# Nanobody variants against an ABM domain-containing protein

Target, an ABM domain-containing protein: MPYALSILKVEDYARWKSGFDRDDGVALRKAGDMKSYQLFQTGDDPNKIVLLTEFDNLDVARKFIQSEELQEASQQSGVVSMLETYYLEEVEKKSV

Starting nanobody (both chains numbered sequentially): EVQLVESGGGLVQAGGSLRLSCVASGIDLSDRAVAWYRQPPGNERDWVATIYRKLSGYADSVKGRFTVSRDNAKNTLYLQMNSLEPEDTATYYCWDDEDNIWGQGTLVTVSS

The two are predicted to dock like this:
Amino acid sequence: MPYALSILKVEDYARWKSGFDRDDGVALRKAGDMKSYQLFQTGDDPNKIVLLTEFDNLDVARKFIQSEELQEASQQSGVVSMLETYYLEEVEKKSV
Amino acid sequence: EVQLVESGGGLVQAGGSLRLSCVASGIDLSDRAVAWYRQPPGNERDWVATIYRKLSGYADSVKGRFTVSRDNAKNTLYLQMNSLEPEDTATYYCWDDEDNIWGQGTLVTVSS
């Protein structure tokens, strides 16, 4: 299952999260064909966040992550920069 | 007055196809997220598909079988439904995200 890992710097986490959770944020992710996400804050900087997002394939992931629609929504929600993006294939997931 | 009017529902045999239409008035569908939802008999409304500008996404249960599209000149949202299954039986609604407005629904019945 393909994933994308995005590392973002935001102006203010609470403001960004509020926009992320609004109906238009949910609609954007649905239109982007995103299957699921996990959201993390880094321990050293609450305004540096990590999203692990699941898609059907890497072409779908790339289309959404590089879309004008996402760029515009990100600017409106206070994303300062997209620090890193990695396109990933899951190799193994186990419980211990 | 903002209105969404669905049409194209009906009775179809399993494996068949239908195309639903949602005509909008009072708003412009080209600049906003619009979606199809469905409500199976006796159940809650389930998301089916969303289109926003150049992006379109689908529920897992309909991927590969359903296609959402938009004709900006006619201000109309479409849902092309192929390979229909009895589980697709529902009232289908279009929904405008920005104004939180629903259509009245169009019934699709898929017989086995």
């Amino acid at each position: 299952m393909p994933y994308a890992l995005s590392i973002l710097k935001v102006e203010d986490y609470a403001r960004w999260k509020s926009g992320f959770d609004r109906d238009d944020g949910v609609a954007l992710r649905k239109a982007g064909d995103m299957k699921s996400y996990q959201l993390f804050q880094t321990g050293d900087d609450p305004n540096k966040i990590v999203l692990l997002t699941e898609f059907d394939n890497l072409d779908v992931a790339r289309k959404f992550i590089q879309s004008e629609e996402l760029q515009e929504a990100s600017q409106q929600s206070g994303v300062v920069s997209m620090l890193e993006t990695y396109y990933l294939e899951e190799v193994e997931k186990k419980s211990v | 007055e903002v209105q969404l009017v669905e049409s194209g529902g009906g009775l179809v045999q399993a494996g068949g196809s239908l195309r639903l239409s949602c005509v909008a008035s009072g708003i412009d569908l080209s600049d906003r997220a619009v979606a199809w939802y469905r409500q199976p008999p006796g159940n809650e409304r389930d998301w089916v598909a969303t289109i926003y500008r150049k992006l379109s996404g689908y529920a897992d249960s309909v991927k590969g079988r359903f296609t959402v599209s938009r004709d900006n000149a006619k201000n109309t949202l479409y849902l092309q439904m192929n390979s229909l299954e009895p589980e697709d039986t529902a009232t289908y609604y279009c929904w405008d995200d920005e104004d939180n407005i629903w259509g009245q629904g169009t019934l699709v019945t898929v017989s086995s």

All structures and effects on binding are computational predictions, not measurements.

## 1. R53K

In the nanobody's CDR2, R53 lies against target E69 and forms a salt bridge with target E72. With R53K, predicted affinity falls. Lysine keeps these contacts, so they do not explain the loss, although arginine's broader charged group may suit the acidic site better.

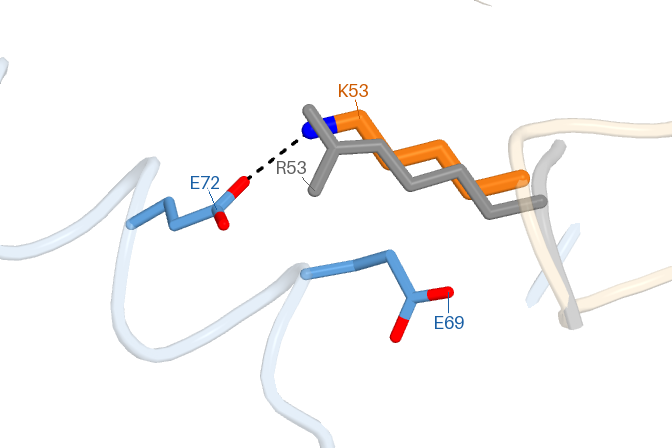
R53K beside target E69 and E72, with the old side chain gray, the new one orange and target residues blue. In every panel, a dashed line is a polar contact in that particular model; the text goes by what most predictions agree on, which may be fewer bonds.

## 2. L55I/S56H

In CDR2, L55 nestles among target A31, K63, F64, S67 and E69, while S56 hydrogen-bonds to target A31, backbone to backbone. L55I/S56H is predicted to bind much more weakly. H56 retains the bond, but I55 no longer reaches target K63 or S67. Isoleucine's earlier branching may fit poorly, though histidine could also contribute.

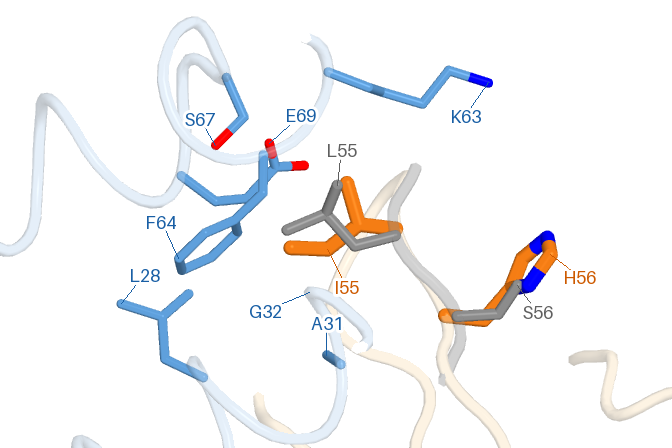
L55I/S56H near target A31, K63, F64, S67 and E69.

## 3. G57T/Y58R

Further along CDR2, G57 bonds to the backbone of target A31, and the Y58 backbone bonds to target D33. The predicted effect of G57T/Y58R is strongly negative. The nanobody shifts: T57 hydrogen-bonds to target D12, R58 has no lasting partner, and other contacts with target K30, A31 and E69 disappear. Either mutation could disturb the backbone pairing.

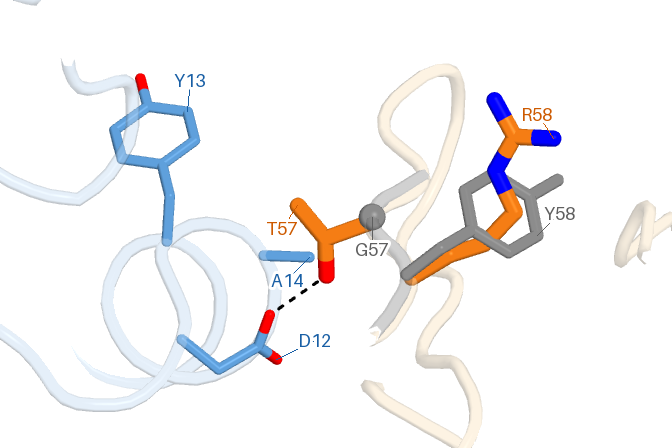
G57T/Y58R near target D12, Y13 and A14, with the old binder laid onto the new pose.

## 4. D97L

D97 in CDR3 touches target D23 and A27. D97L leaves predicted affinity about unchanged, and the starting design remains the incumbent. Leucine contacts target D23 and D24 instead. Any benefit from removing a negative charge near these aspartates may be offset by greater bulk.

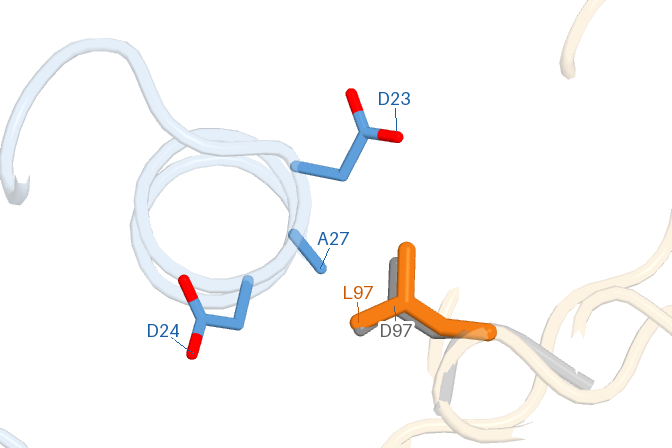
D97L beside target D23, D24 and A27.

## 5. R32N/Y52K

R32 in CDR1 makes no stable target contact, whereas Y52 in CDR2 rests against target L28 and E69. R32N/Y52K is predicted to bind more tightly and becomes the incumbent.

N32 stays off the target, and K52 keeps tyrosine's partners. Binder R53 gains a salt bridge with target E69, and binder W95 meets target A27. Positive charge near the glutamate plausibly helps, but this variant cannot separate the two mutations.

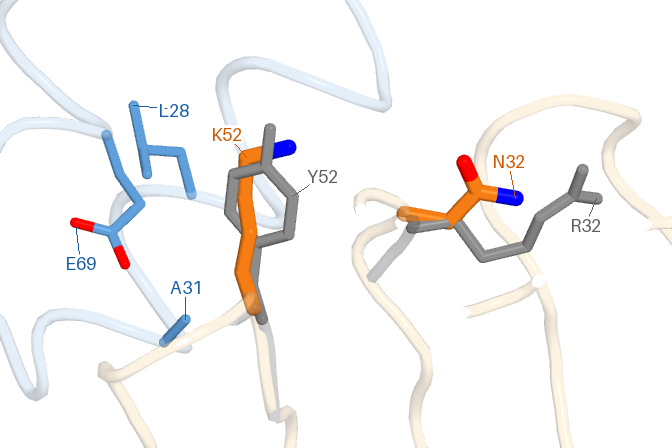
R32N/Y52K, with target L28, A31 and E69.

## 6. G57A

G57 pairs with the backbone of target A31. Adding a methyl group through G57A is expected to reduce affinity sharply. Alanine touches target A31 and D33 but loses the hydrogen bond. The binder also loses the Y58 bond to target D33 and the T50 contact with target K30. Close backbone pairing appears to leave no room for a side chain.

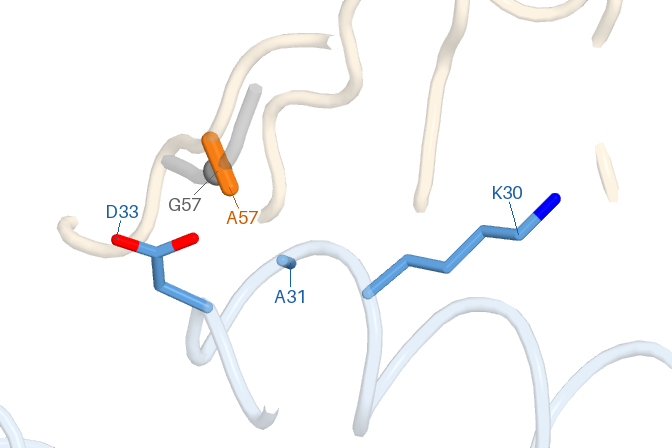
G57A beside target K30, A31 and D33.

## 7. K52Y/S56T

K52 contacts target L28 and E69, and the S56 backbone bonds to target A31. The K52Y/S56T variant is predicted to bind far worse. Both positions keep their contacts, but the salt bridge from binder R53 to target E69 disappears. Losing lysine's charge, adding threonine's branch, or both may be responsible.

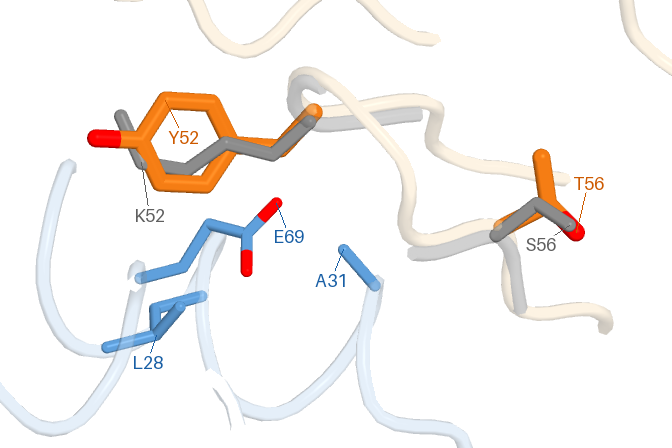
K52Y/S56T near target L28, A31 and E69.

## 8. D97A

In the incumbent, D97 sits against target D24. For D97A the predicted effect is positive, and the mutation is carried forward with R32N/Y52K.

Alanine only grazes target D23, D24 and A27, while binder E98 moves against target D24. The binder's Y37 hydrogen bond to target K30 and W95 contact with target A27 are lost. Since leucine brought no gain earlier, the likely advantage is removing charge repulsion without adding bulk.

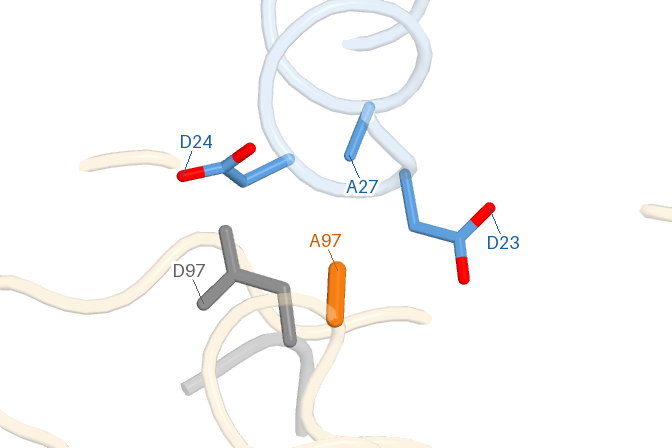
D97A beside target D23, D24 and A27.

## 9. L55N

L55 occupies the site formed by target A31, K63, F64, S67 and E69. Predicted affinity falls steeply with L55N. Asparagine still touches target A31 and hydrogen-bonds to target E69, but loses the rest of the site, while binder A33 newly meets target A27. A polar bond seems a poor substitute for leucine's hydrophobic packing.

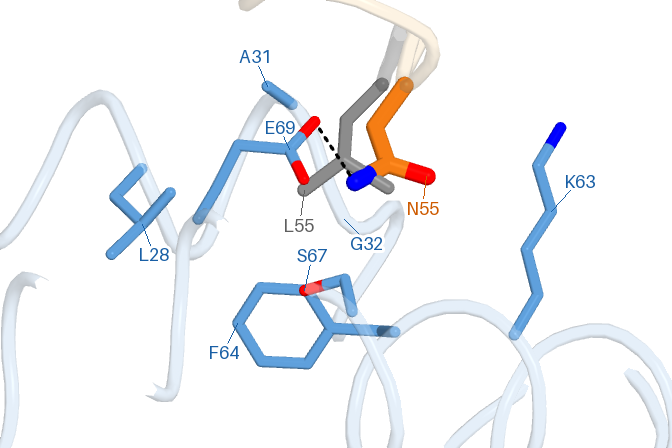
L55N among target A31, K63, F64, S67 and E69.

## 10. A97M

A97 makes only glancing contact with target D23, D24 and A27. A97M is expected to reduce affinity greatly. Methionine settles against target A27, and binder T50 loses its contact with that residue. The long side chain may hold this part of the nanobody away from the target helix.

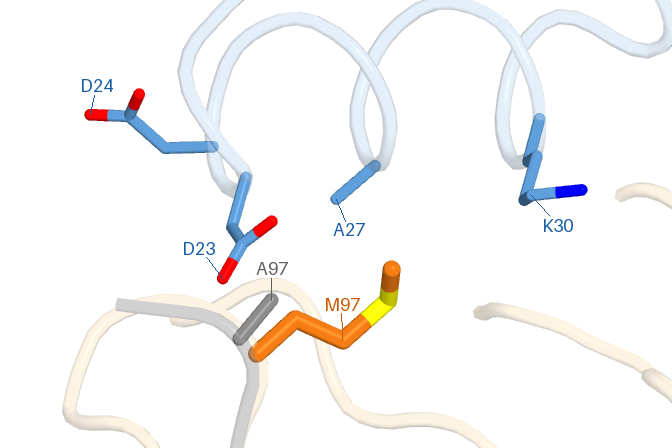
A97M near target D23, D24, A27 and K30.

## 11. G57D

G57, the backbone partner of target A31, next becomes aspartate. G57D is predicted to bind far more weakly. The modelled complex is too uncertain to assign contacts. Crowding is a plausible cause, as with alanine, and the negative charge near target D33 may compound it.

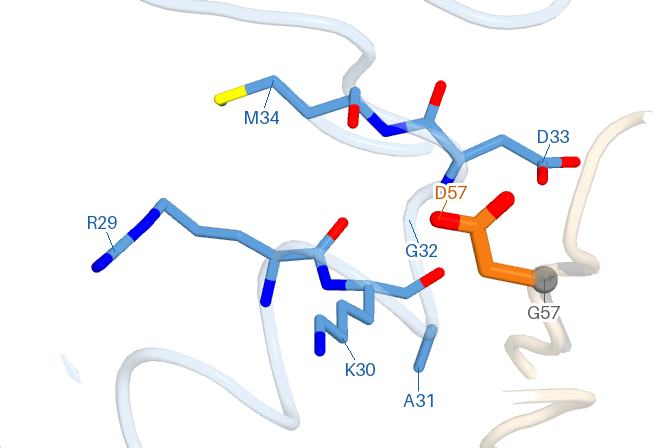
G57D laid onto the earlier design's pose, near target K30, A31 and D33.

## 12. K52Y

K52, which touches target L28 and E69, is now reverted on its own. The predicted effect of K52Y is negative. Tyrosine keeps the same partners, although binder E98 loses its packing against target D24.

This isolates a preference for lysine, probably reflecting its charge near target E69. The larger drop with K52Y/S56T suggests an added cost from threonine, though that variant still carried D97.

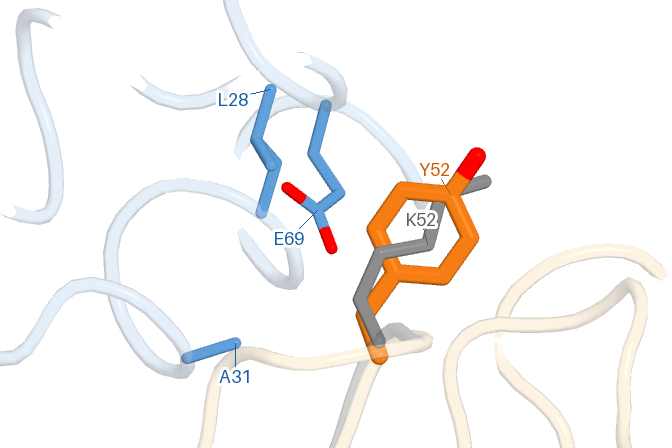
K52Y beside target L28, A31 and E69.

## 13. S56Y/A97H

S56 bonds through its backbone to target A31, and A97 skims target D23, D24 and A27. With S56Y/A97H, predicted affinity falls substantially.

Y56 keeps the backbone bond, H97 leans on target A27, and binder Y37 regains its bond to target K30. However, binder T50, K52 and W95 lose contact with target A27, L28 and D23, respectively. Either larger side chain could be unsettling the fit.

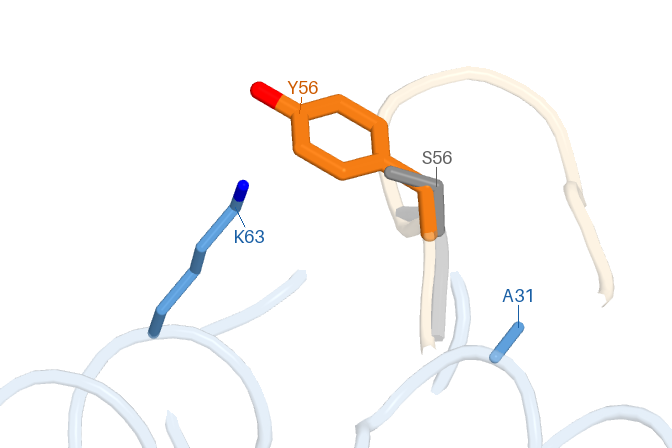
S56Y near target A31 and K63.

## 14. L55P/E98S

L55 fills the site beside target F64, while E98 in CDR3 touches target D24 despite their like charges. L55P/E98S is predicted to bind much worse. No reliable binding arrangement emerges. Proline could distort CDR2 and forfeit leucine's packing, but its effect cannot be separated from that of serine.

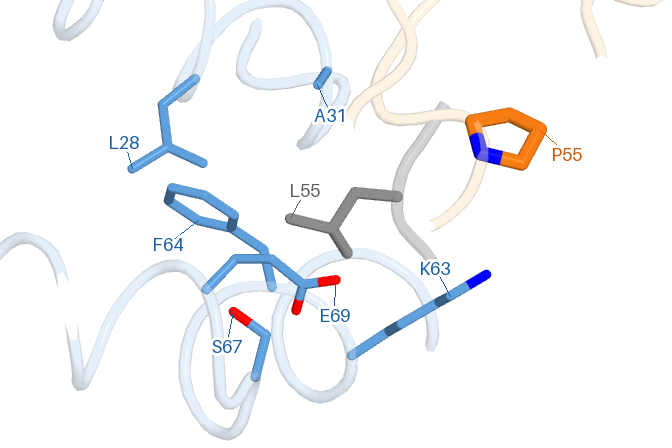
L55P laid onto the earlier design's pose, near target A31, K63, F64, S67 and E69.

## 15. E98I

E98 places a negative charge against target D24. After E98I, predicted affinity is essentially the same, so the incumbent stays. Isoleucine keeps the contact without the charge, binder A97 draws closer to target D24, and binder A33 meets target A27. The repulsion apparently costs little at this position.

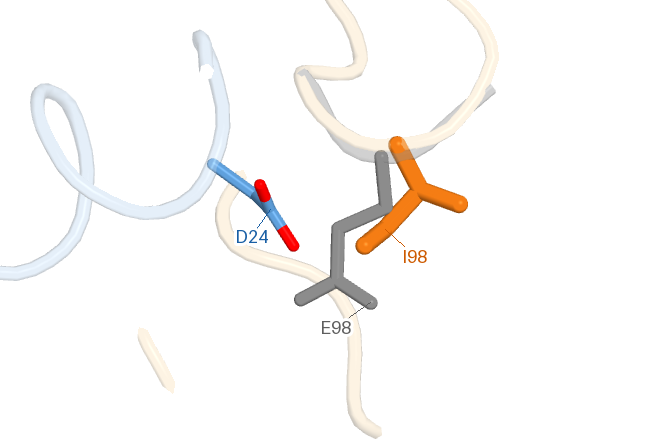
E98I beside target D24.

## 16. T50D/A97P

T50 in CDR2 lies against target A27, K30 and A31, and A97 brushes target D23, D24 and A27. T50D/A97P is expected to reduce affinity markedly. The nanobody's placement becomes uncertain, leaving no contacts to interpret. Burying a charge against the target's alanines or stiffening CDR3 with proline could each be costly.

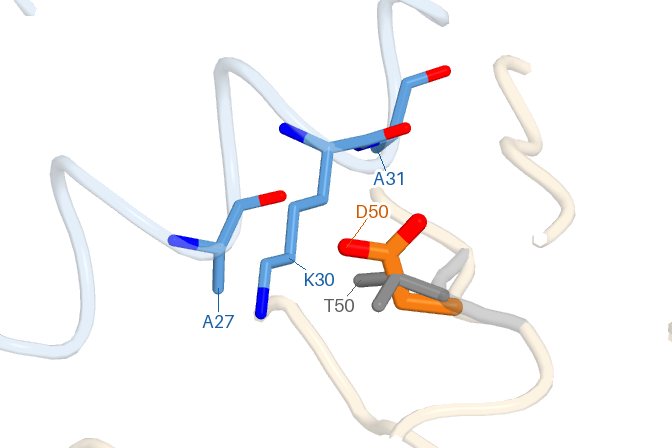
T50D laid onto the earlier design's pose, near target A27, K30 and A31.

## Final design and target preferences

The best design carries R32N/Y52K/D97A. It has a confidently modelled interface and is predicted to bind far more tightly than the starting nanobody.

Final sequence: EVQLVESGGGLVQAGGSLRLSCVASGIDLSDNAVAWYRQPPGNERDWVATIKRKLSGYADSVKGRFTVSRDNAKNTLYLQMNSLEPEDTATYYCWDAEDNIWGQGTLVTVSS

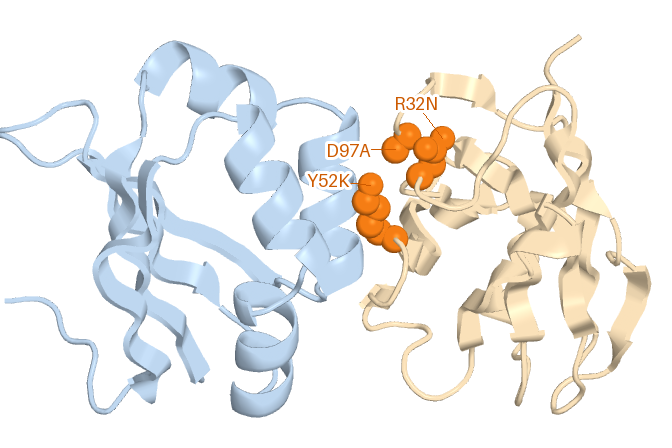
The final complex, with the target pale blue, the binder pale orange and side chains that differ from the start as orange spheres.

The predictions favor an interface carried by CDR2. Binder position 55 prefers leucine, whose hydrophobic side chain fills the site between target A31 and F64, and position 57 needs glycine, apparently to allow backbone pairing with target A31. Near target E69 and E72, positive side chains are favored, specifically lysine at 52 and arginine at 53. Serine at 56, threonine at 50 and tyrosine at 58 are sensible to keep, although each was changed only alongside another mutation. Framework contacts complete the modelled interface, with binder W47 against target K30 and binder K63 forming salt bridges with target D33 and D56.

In CDR3, the predictions favor small, uncharged alanine at 97, opposite target D23, D24 and A27, while 98 accepts glutamate or isoleucine. The contribution of binder N32 remains unresolved. They argue against any side chain at 57, a polar replacement at 55, and bulk or negative charge at 97.